Nanobody design against a DUF4156 domain-containing protein

The target is a DUF4156 domain-containing protein from Gammaproteobacteria, possibly a single domain of it: MKKIIAGLALTLITSVSYAETFSCTTYSDGKAAEEKQKVNASKKAVAESKAASRLKKAGVKFDYVDCK

The starting nanobody, numbered sequentially like the target, is: QVQLVESGGGSVQPGESLRLSCQASGRSISKNSMAWYRQAPGKQRELVARISDEDGETYGDSAWGRFTISRDNTRNTVYLQMTSLNVEDTAVYYCNGLFGPESDPSYKYTYWGRGTQVTVSS

Folding the sequences together gives this model.
């Protein structure tokens, strides 16, 4: 009698959130604010959402944020 | 040298539609942030619509639900489609763009067109 025992290699899957530091510029009336925000995020769109949320909580008026 | 030239402004009646164009020269609009602003008499200039370098769209409160920004990279042109116009939409509409040196994408300059007049009269 032949029994095939498939050895299940348990691969340790570590979930690592990759985050980049973005330099975010706030624009109002087409003019860049001098002070930039540093934002850690996985991608540009997330960084822009975070930066915009911080400005809204601080009561700062702005038109949009552009992160690089 | 970047130049932005708006066109398509004019006089219309309330409820009508109008499409503005902004033709860029000197640089490609592809992968660059472009926007429409407007300024009515006696008011501060305000954001109408923005299209990001990744084609994300942002609308000002006055435009939300009625206006659509888009671009055609082959014509190097940004559009603003305006519908359901009312007298409060009367303003000079300005094209705005962010362009940096081709060698340094982290650095951006802002450019403005001369504007095109939109008049909604009843």
């Amino acid at each position: 009698m032949k029994k095939i025992i498939a050895g299940l290699a348990l691969t340790l899957i570590t979930s690592v959130s990759y985050a980049e530091t973005f330099s975010c510029t706030t624009y109002s009336d087409g003019k860049a604010a001098e002070e930039k925000q540093k934002v850690n995020a996985s991608k540009k769109a997330v960084a822009e959402s975070k930066a915009a949320s911080r400005l809204k909580k601080a009561g700062v008026k702005f038109d949009y944020v552009d992160c690089k | 040298q970047v130049q932005l030239v708006e066109s398509g402004g004019g006089s219309v009646q309330p409820g009508e539609s109008l499409r503005l164009s902004c033709q860029a020269s000197g640089r490609s609009i592809s992968k660059n942030s472009m926007a429409w602003y407007r300024q009515a008499p006696g008011k501060q200039r305000e954001l109408v619509a923005r299209i990001s370098d990744e084609d994300g769209e942002t609308y000002g409160d006055s435009a939300w639900g009625r206006f659509t920004i888009s671009r055609d990279n082959t014509r190097n042109t940004v559009y603003l489609q305006m519908t359901s116009l009312n007298v409060e939409d009367t303003a000079v509409y300005y094209c705005n763009g962010l362009f940096g040196p081709e060698s340094d994408p982290s650095y951006k300059y802002t450019y403005w067109g001369r504007g095109t007049q939109v008049t909604v009269s009843s």

All structures and binding effects described here come from computation rather than experiment.

The first variant combines S33G in CDR1 with P101N in CDR3 and is predicted to strengthen binding. The starting nanobody has no reliable placement on the target, whereas this one does, although neither G33 nor N101 makes a lasting contact. Losing a proline and gaining a glycine may let the loops take a more suitable shape, but the two effects cannot be separated. This variant becomes the baseline.

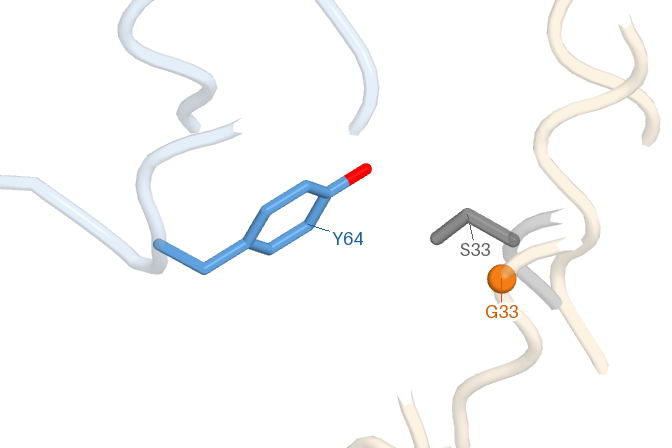
S33G is shown near target Y64, with the old side chain in gray, the new in orange and the target in blue. Throughout, dashed lines are the polar contacts of just the one model drawn; the text counts only contacts that most of the models share.

R50S in CDR2, together with L98F and K108P in CDR3, is computed to be strongly unfavorable. In the baseline, R50 rests against target Y64, L98 lies against target Y27 and D66, and R50 and K108 form salt bridges with D66. The variant has no dependable bound position. Removing positive charge from around the aspartate is a plausible cause, though the bulkier residue at 98 or the backbone restriction of proline could also contribute.

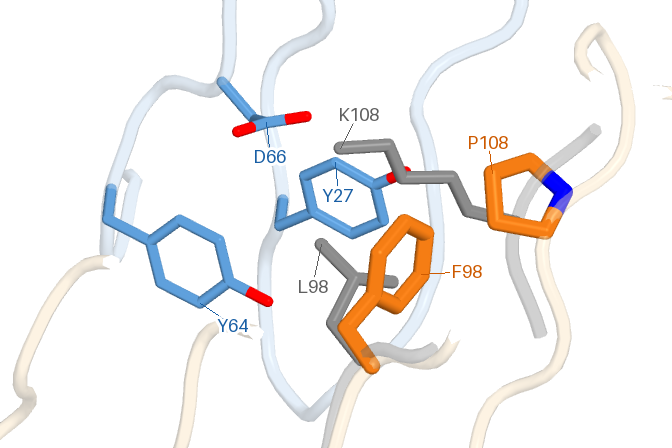
L98F and K108P are overlaid on the baseline pose beside target Y27, Y64 and D66.

N32H, in CDR1, is predicted to strengthen binding. Neither asparagine nor histidine holds a contact with the target here, but the nanobody's T110 now packs against target Y27. The benefit therefore appears indirect, perhaps through the way the loops settle. H32 joins the baseline.

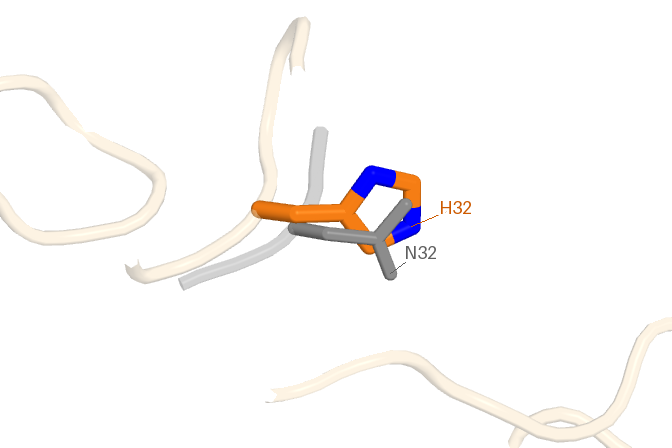
N32H is shown with no target residue close enough to draw.

The substitution R50K is predicted to weaken binding sharply. In this baseline R50 still leans on target Y64, and with lysine the model cannot place the nanobody reliably. Because the charge is unchanged, shape is the likelier explanation: arginine ends in a flat guanidinium group that can lie against an aromatic ring, and lysine has no such surface.

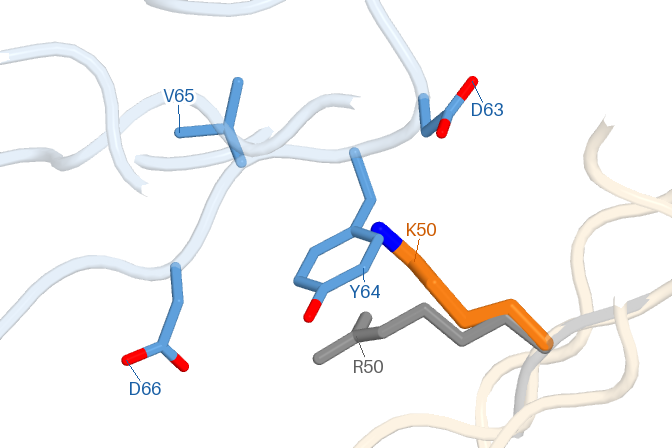
R50K is overlaid on the baseline pose beside target D63, Y64, V65 and D66.

Combining D53E in CDR2 with L98Q and T110G in CDR3 leaves predicted binding about the same. Like D53, E53 pairs with target K44 while sitting near the like charge of target D66. Q98 keeps the packing on target Y27, gives up D66 and hydrogen-bonds to the backbone of target G30. G110 only grazes G30, where threonine supplied a backbone hydrogen bond and packing on both Y27 and G30.

The pose also shifts. The nanobody's Y37 reaches the G30 backbone, its K108 trades D66 for a salt bridge with target E34 and a backbone hydrogen bond with target A32, and its S106 lets go of target K68. Gains and losses seem to cancel, and the baseline is unchanged.

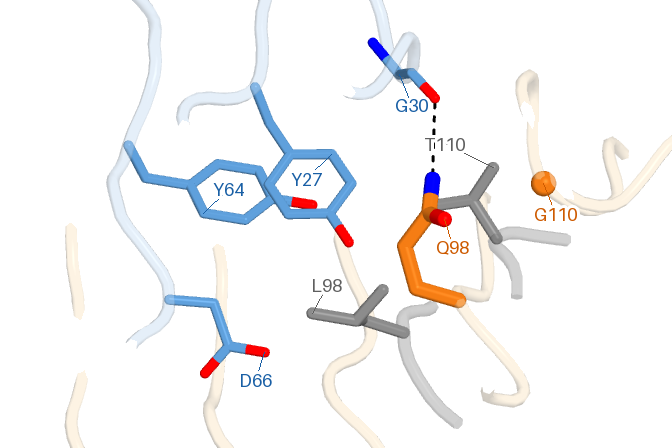
L98Q and T110G are shown with target Y27, G30, Y64 and D66.

A variant carrying R50V, K108H and T110S is computed to be highly unfavorable, and no convincing complex emerges. Valine is probably too short to replace R50 against target Y64. Histidine is mostly neutral and a poor substitute for K108 in its salt bridge with target D66. Serine keeps a hydroxyl but lacks the methyl group that may help T110 pack on target Y27 and G30. Any of these could account for the loss.

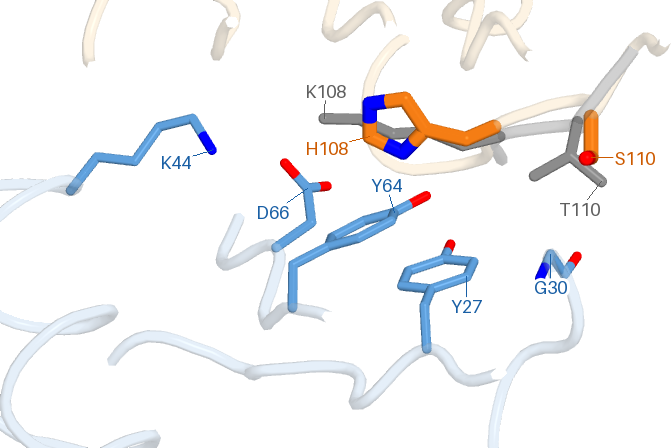
K108H and T110S are overlaid on the baseline pose with target Y27, G30, K44, Y64 and D66.

N96Y, at the base of CDR3, is predicted to weaken binding. N96 only brushes target G30 and Y64, while tyrosine packs against both and hydrogen-bonds to Y64. However, the nanobody's T110 loses its packing on target Y27 and G30 and its hydrogen bond to the G30 backbone. The large ring seems to make its own contacts at the expense of more useful ones nearby.

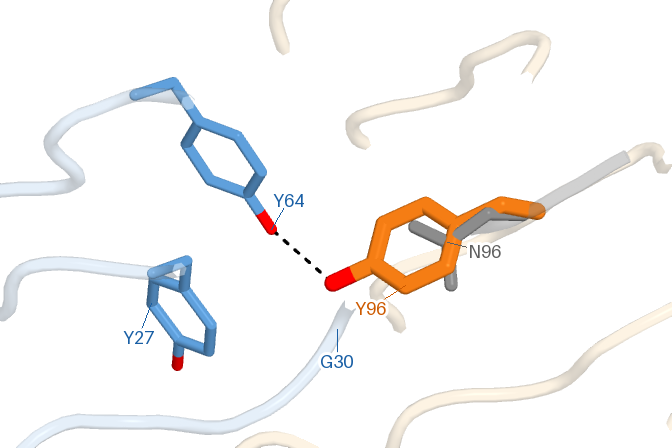
N96Y is shown with target Y27, G30 and Y64.

With S106G in CDR3, binding is predicted to weaken greatly. The hydrogen bond to target K68 comes from the backbone of residue 106 and survives, though T110 no longer packs on target Y27. These contacts hardly explain so large an effect. Glycine may leave the loop too flexible to hold its binding shape.

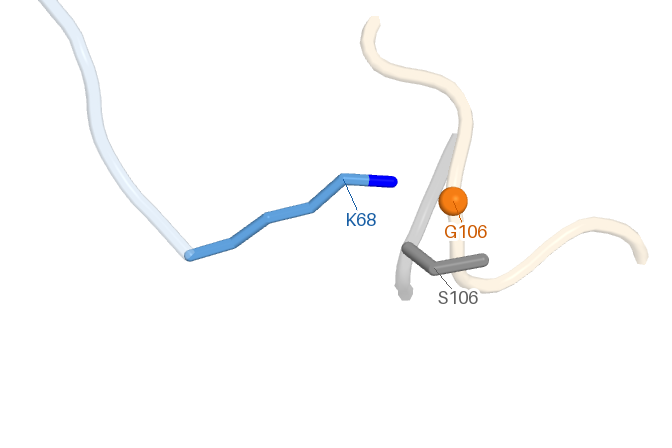
S106G is shown next to target K68.

K108I is computed to be unfavorable. K108 packs and forms a salt bridge with target D66, despite lying near the positive charge of target K44, whereas isoleucine makes no lasting contact. Elsewhere, the nanobody's R45, L98 and S106 lose their contacts with target D29, D66 and K68, respectively. New hydrogen bonds from Y37 and R50 to the target backbone at G30 and V65, and packing of L47 on target Y64, do not compensate. The lysine probably helps hold CDR3 in register.

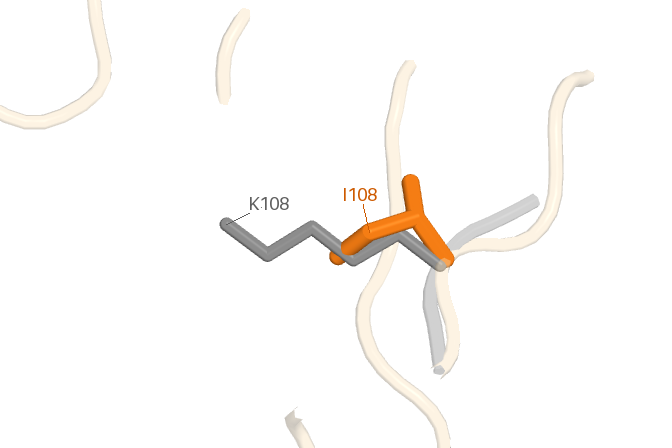
K108I is shown with the old nanobody overlaid on the new pose and no target residue near enough to draw.

Pairing R50G with D53Y in CDR2 is predicted to weaken binding severely, leaving the bound position unresolved. Glycine removes the side chain that rests on target Y64. Tyrosine relieves the like-charge approach of D53 to target D66, but cannot form its salt bridge with target K44. The share due to each substitution is unknown.

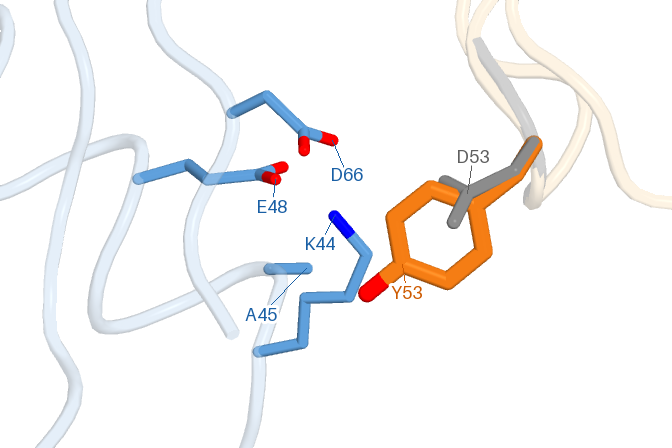
D53Y is overlaid on the baseline pose among target K44, A45, E48 and D66.

Y107K, in CDR3, is computed to be favorable. Tyrosine and lysine alike make only glancing contact with target K68, so the contacts do not explain the gain. A charged, flexible side chain may simply suit a position at the edge of the interface. K107 is carried into the baseline.

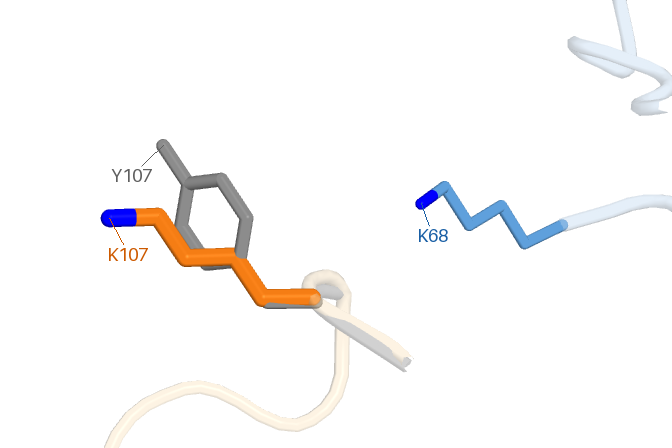
Y107K is shown beside target K68.

G56V, in CDR2, is predicted to weaken binding. Glycine has no steady contact, and valine adds only a faint one with target A45. The cost may lie within the loop, since glycine permits backbone angles that a branched residue resists.

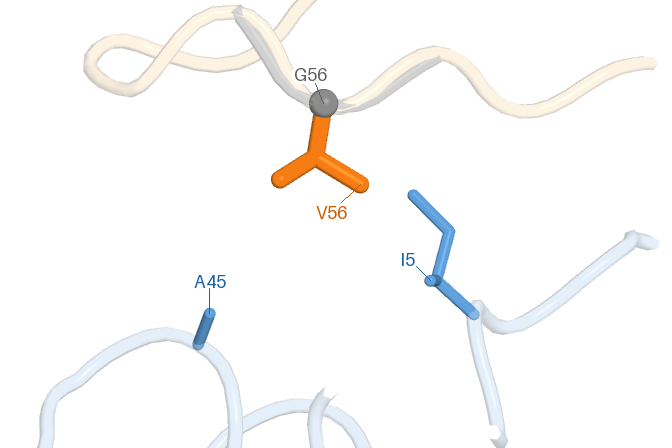
G56V is shown near target I5 and A45, with the old nanobody overlaid on the new pose.

The CDR3 substitutions N96I, L98I and T110L are together computed to be very unfavorable, and the nanobody has no trustworthy placement. In the baseline, N96 skims target G30 and Y64, L98 packs on target Y27 and D66, and T110 packs on Y27 and G30 while hydrogen-bonding to the G30 backbone. The variant removes the threonine hydroxyl and reshapes this whole patch, which suggests that added hydrophobicity cannot replace a close fit.

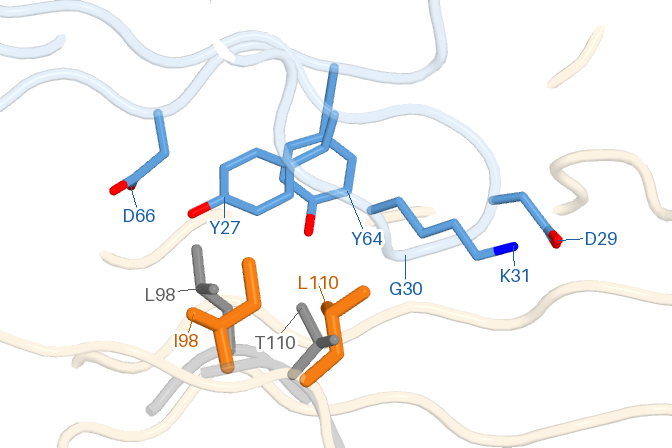
T110L and L98I are overlaid on the baseline pose with target Y27, D29, G30, K31, Y64 and D66.

R50Y in CDR2, with G100R and S106T in CDR3, is predicted to strengthen binding. Y50 takes over the packing on target Y64, T106 keeps the backbone hydrogen bond to target K68, and R100, like the glycine before it, has no steady contact. Tyrosine fits the idea that position 50 needs a flat surface more than a charge, and threonine may stiffen the loop, but no single substitution can be credited. All three enter the baseline.

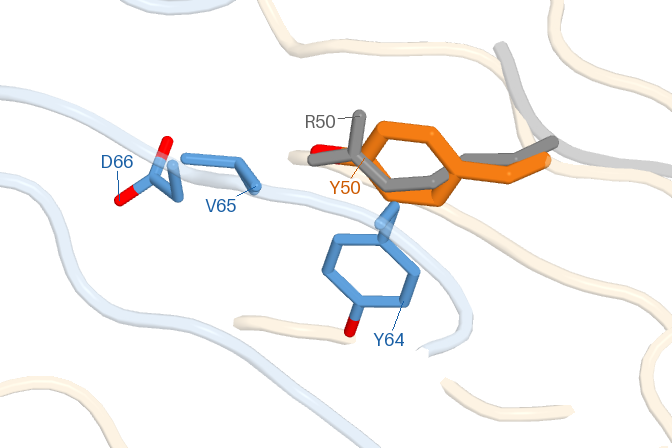
R50Y is shown with target Y64, V65 and D66.

Combining E54R in CDR2 with L98F and K107Y in CDR3 is predicted to weaken binding drastically, with no reliable complex. E54 lies against target K44, so arginine would bring like charges together. Phenylalanine may crowd the space L98 fills against target Y27 and D66. K107 has no lasting contact, but restoring tyrosine undoes an earlier predicted gain.

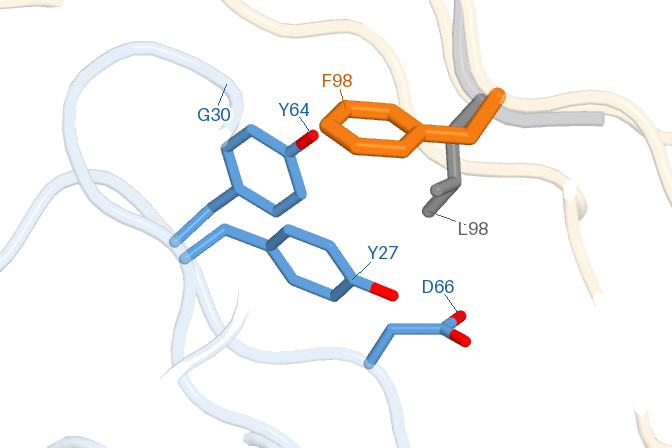
L98F is overlaid on the baseline pose with target Y27, G30, Y64 and D66.

N96H with K108T, both in CDR3, is computed to be unfavorable. H96 packs on target G30, which asparagine only brushed, and T108 hydrogen-bonds to target K68 in place of the lysine's salt bridge with target D66. The nanobody's L98 moves from D66 to target Y64, its Y37 gains a hydrogen bond to the G30 backbone, and its R100 approaches the like charge of target K44. T110 loses its Y27 packing and G30 hydrogen bond. This echoes the separate results of enlarging residue 96 and replacing K108, and the baseline stays.

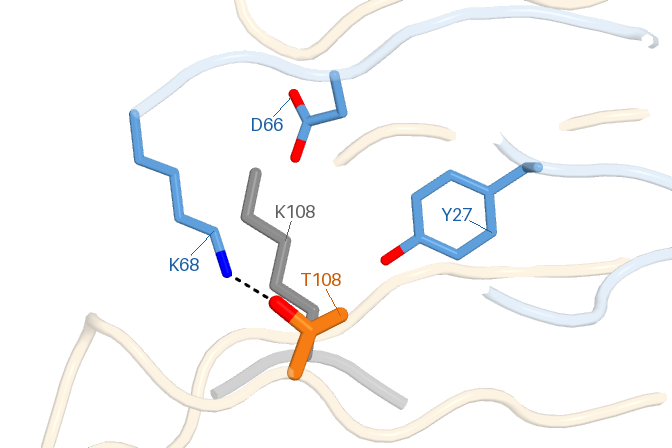
K108T is shown with target Y27, D66 and K68.

The best design carries N32H, S33G, R50Y, G100R, P101N, S106T and Y107K. It is predicted to bind far more strongly than the starting nanobody and has a confidently modelled interface. Its sequence is: QVQLVESGGGSVQPGESLRLSCQASGRSISKHGMAWYRQAPGKQRELVAYISDEDGETYGDSAWGRFTISRDNTRNTVYLQMTSLNVEDTAVYYCNGLFRNESDPTKKYTYWGRGTQVTVSS

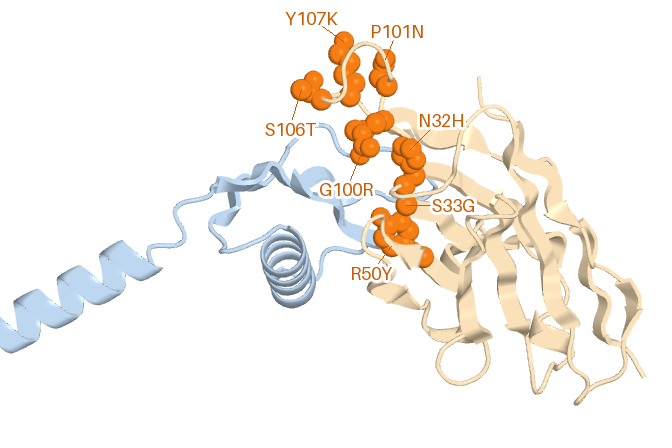
The whole complex shows the target in pale blue, the nanobody in pale orange and the side chains that differ from the start as orange spheres.

Against this target, the predictions favor a binder that covers the strand residues Y27, D63, Y64, D66 and K68, the loop at D29 and G30, and K44 on the helix. The nanobody's framework supplies part of that surface: Y37, R45 and W112 pack on target D29, with R45 forming a salt bridge, while L47 and Y37 meet target D63, with Y37 forming a hydrogen bond. These positions remain untested.

In the nanobody's loops, the predictions favor a flat side chain at 50, tyrosine or arginine, against target Y64, and lysine at 108 for target D66. Acidic residues at 53 and 54 suit target K44, and L98 and T110 fit against target Y27, although these preferences rest on combined substitutions and Q98 with G110 is tolerated in a shifted pose. Serine or threonine suits 106, whose backbone bonds to target K68. H32, K107 and the G33 and N101 pair are worth keeping despite making little or no contact. The predictions argue against lysine, and probably small residues, at 50, as well as valine at 56, a ring at 96 or possibly 98, glycine at 106, and any new contact that displaces existing ones.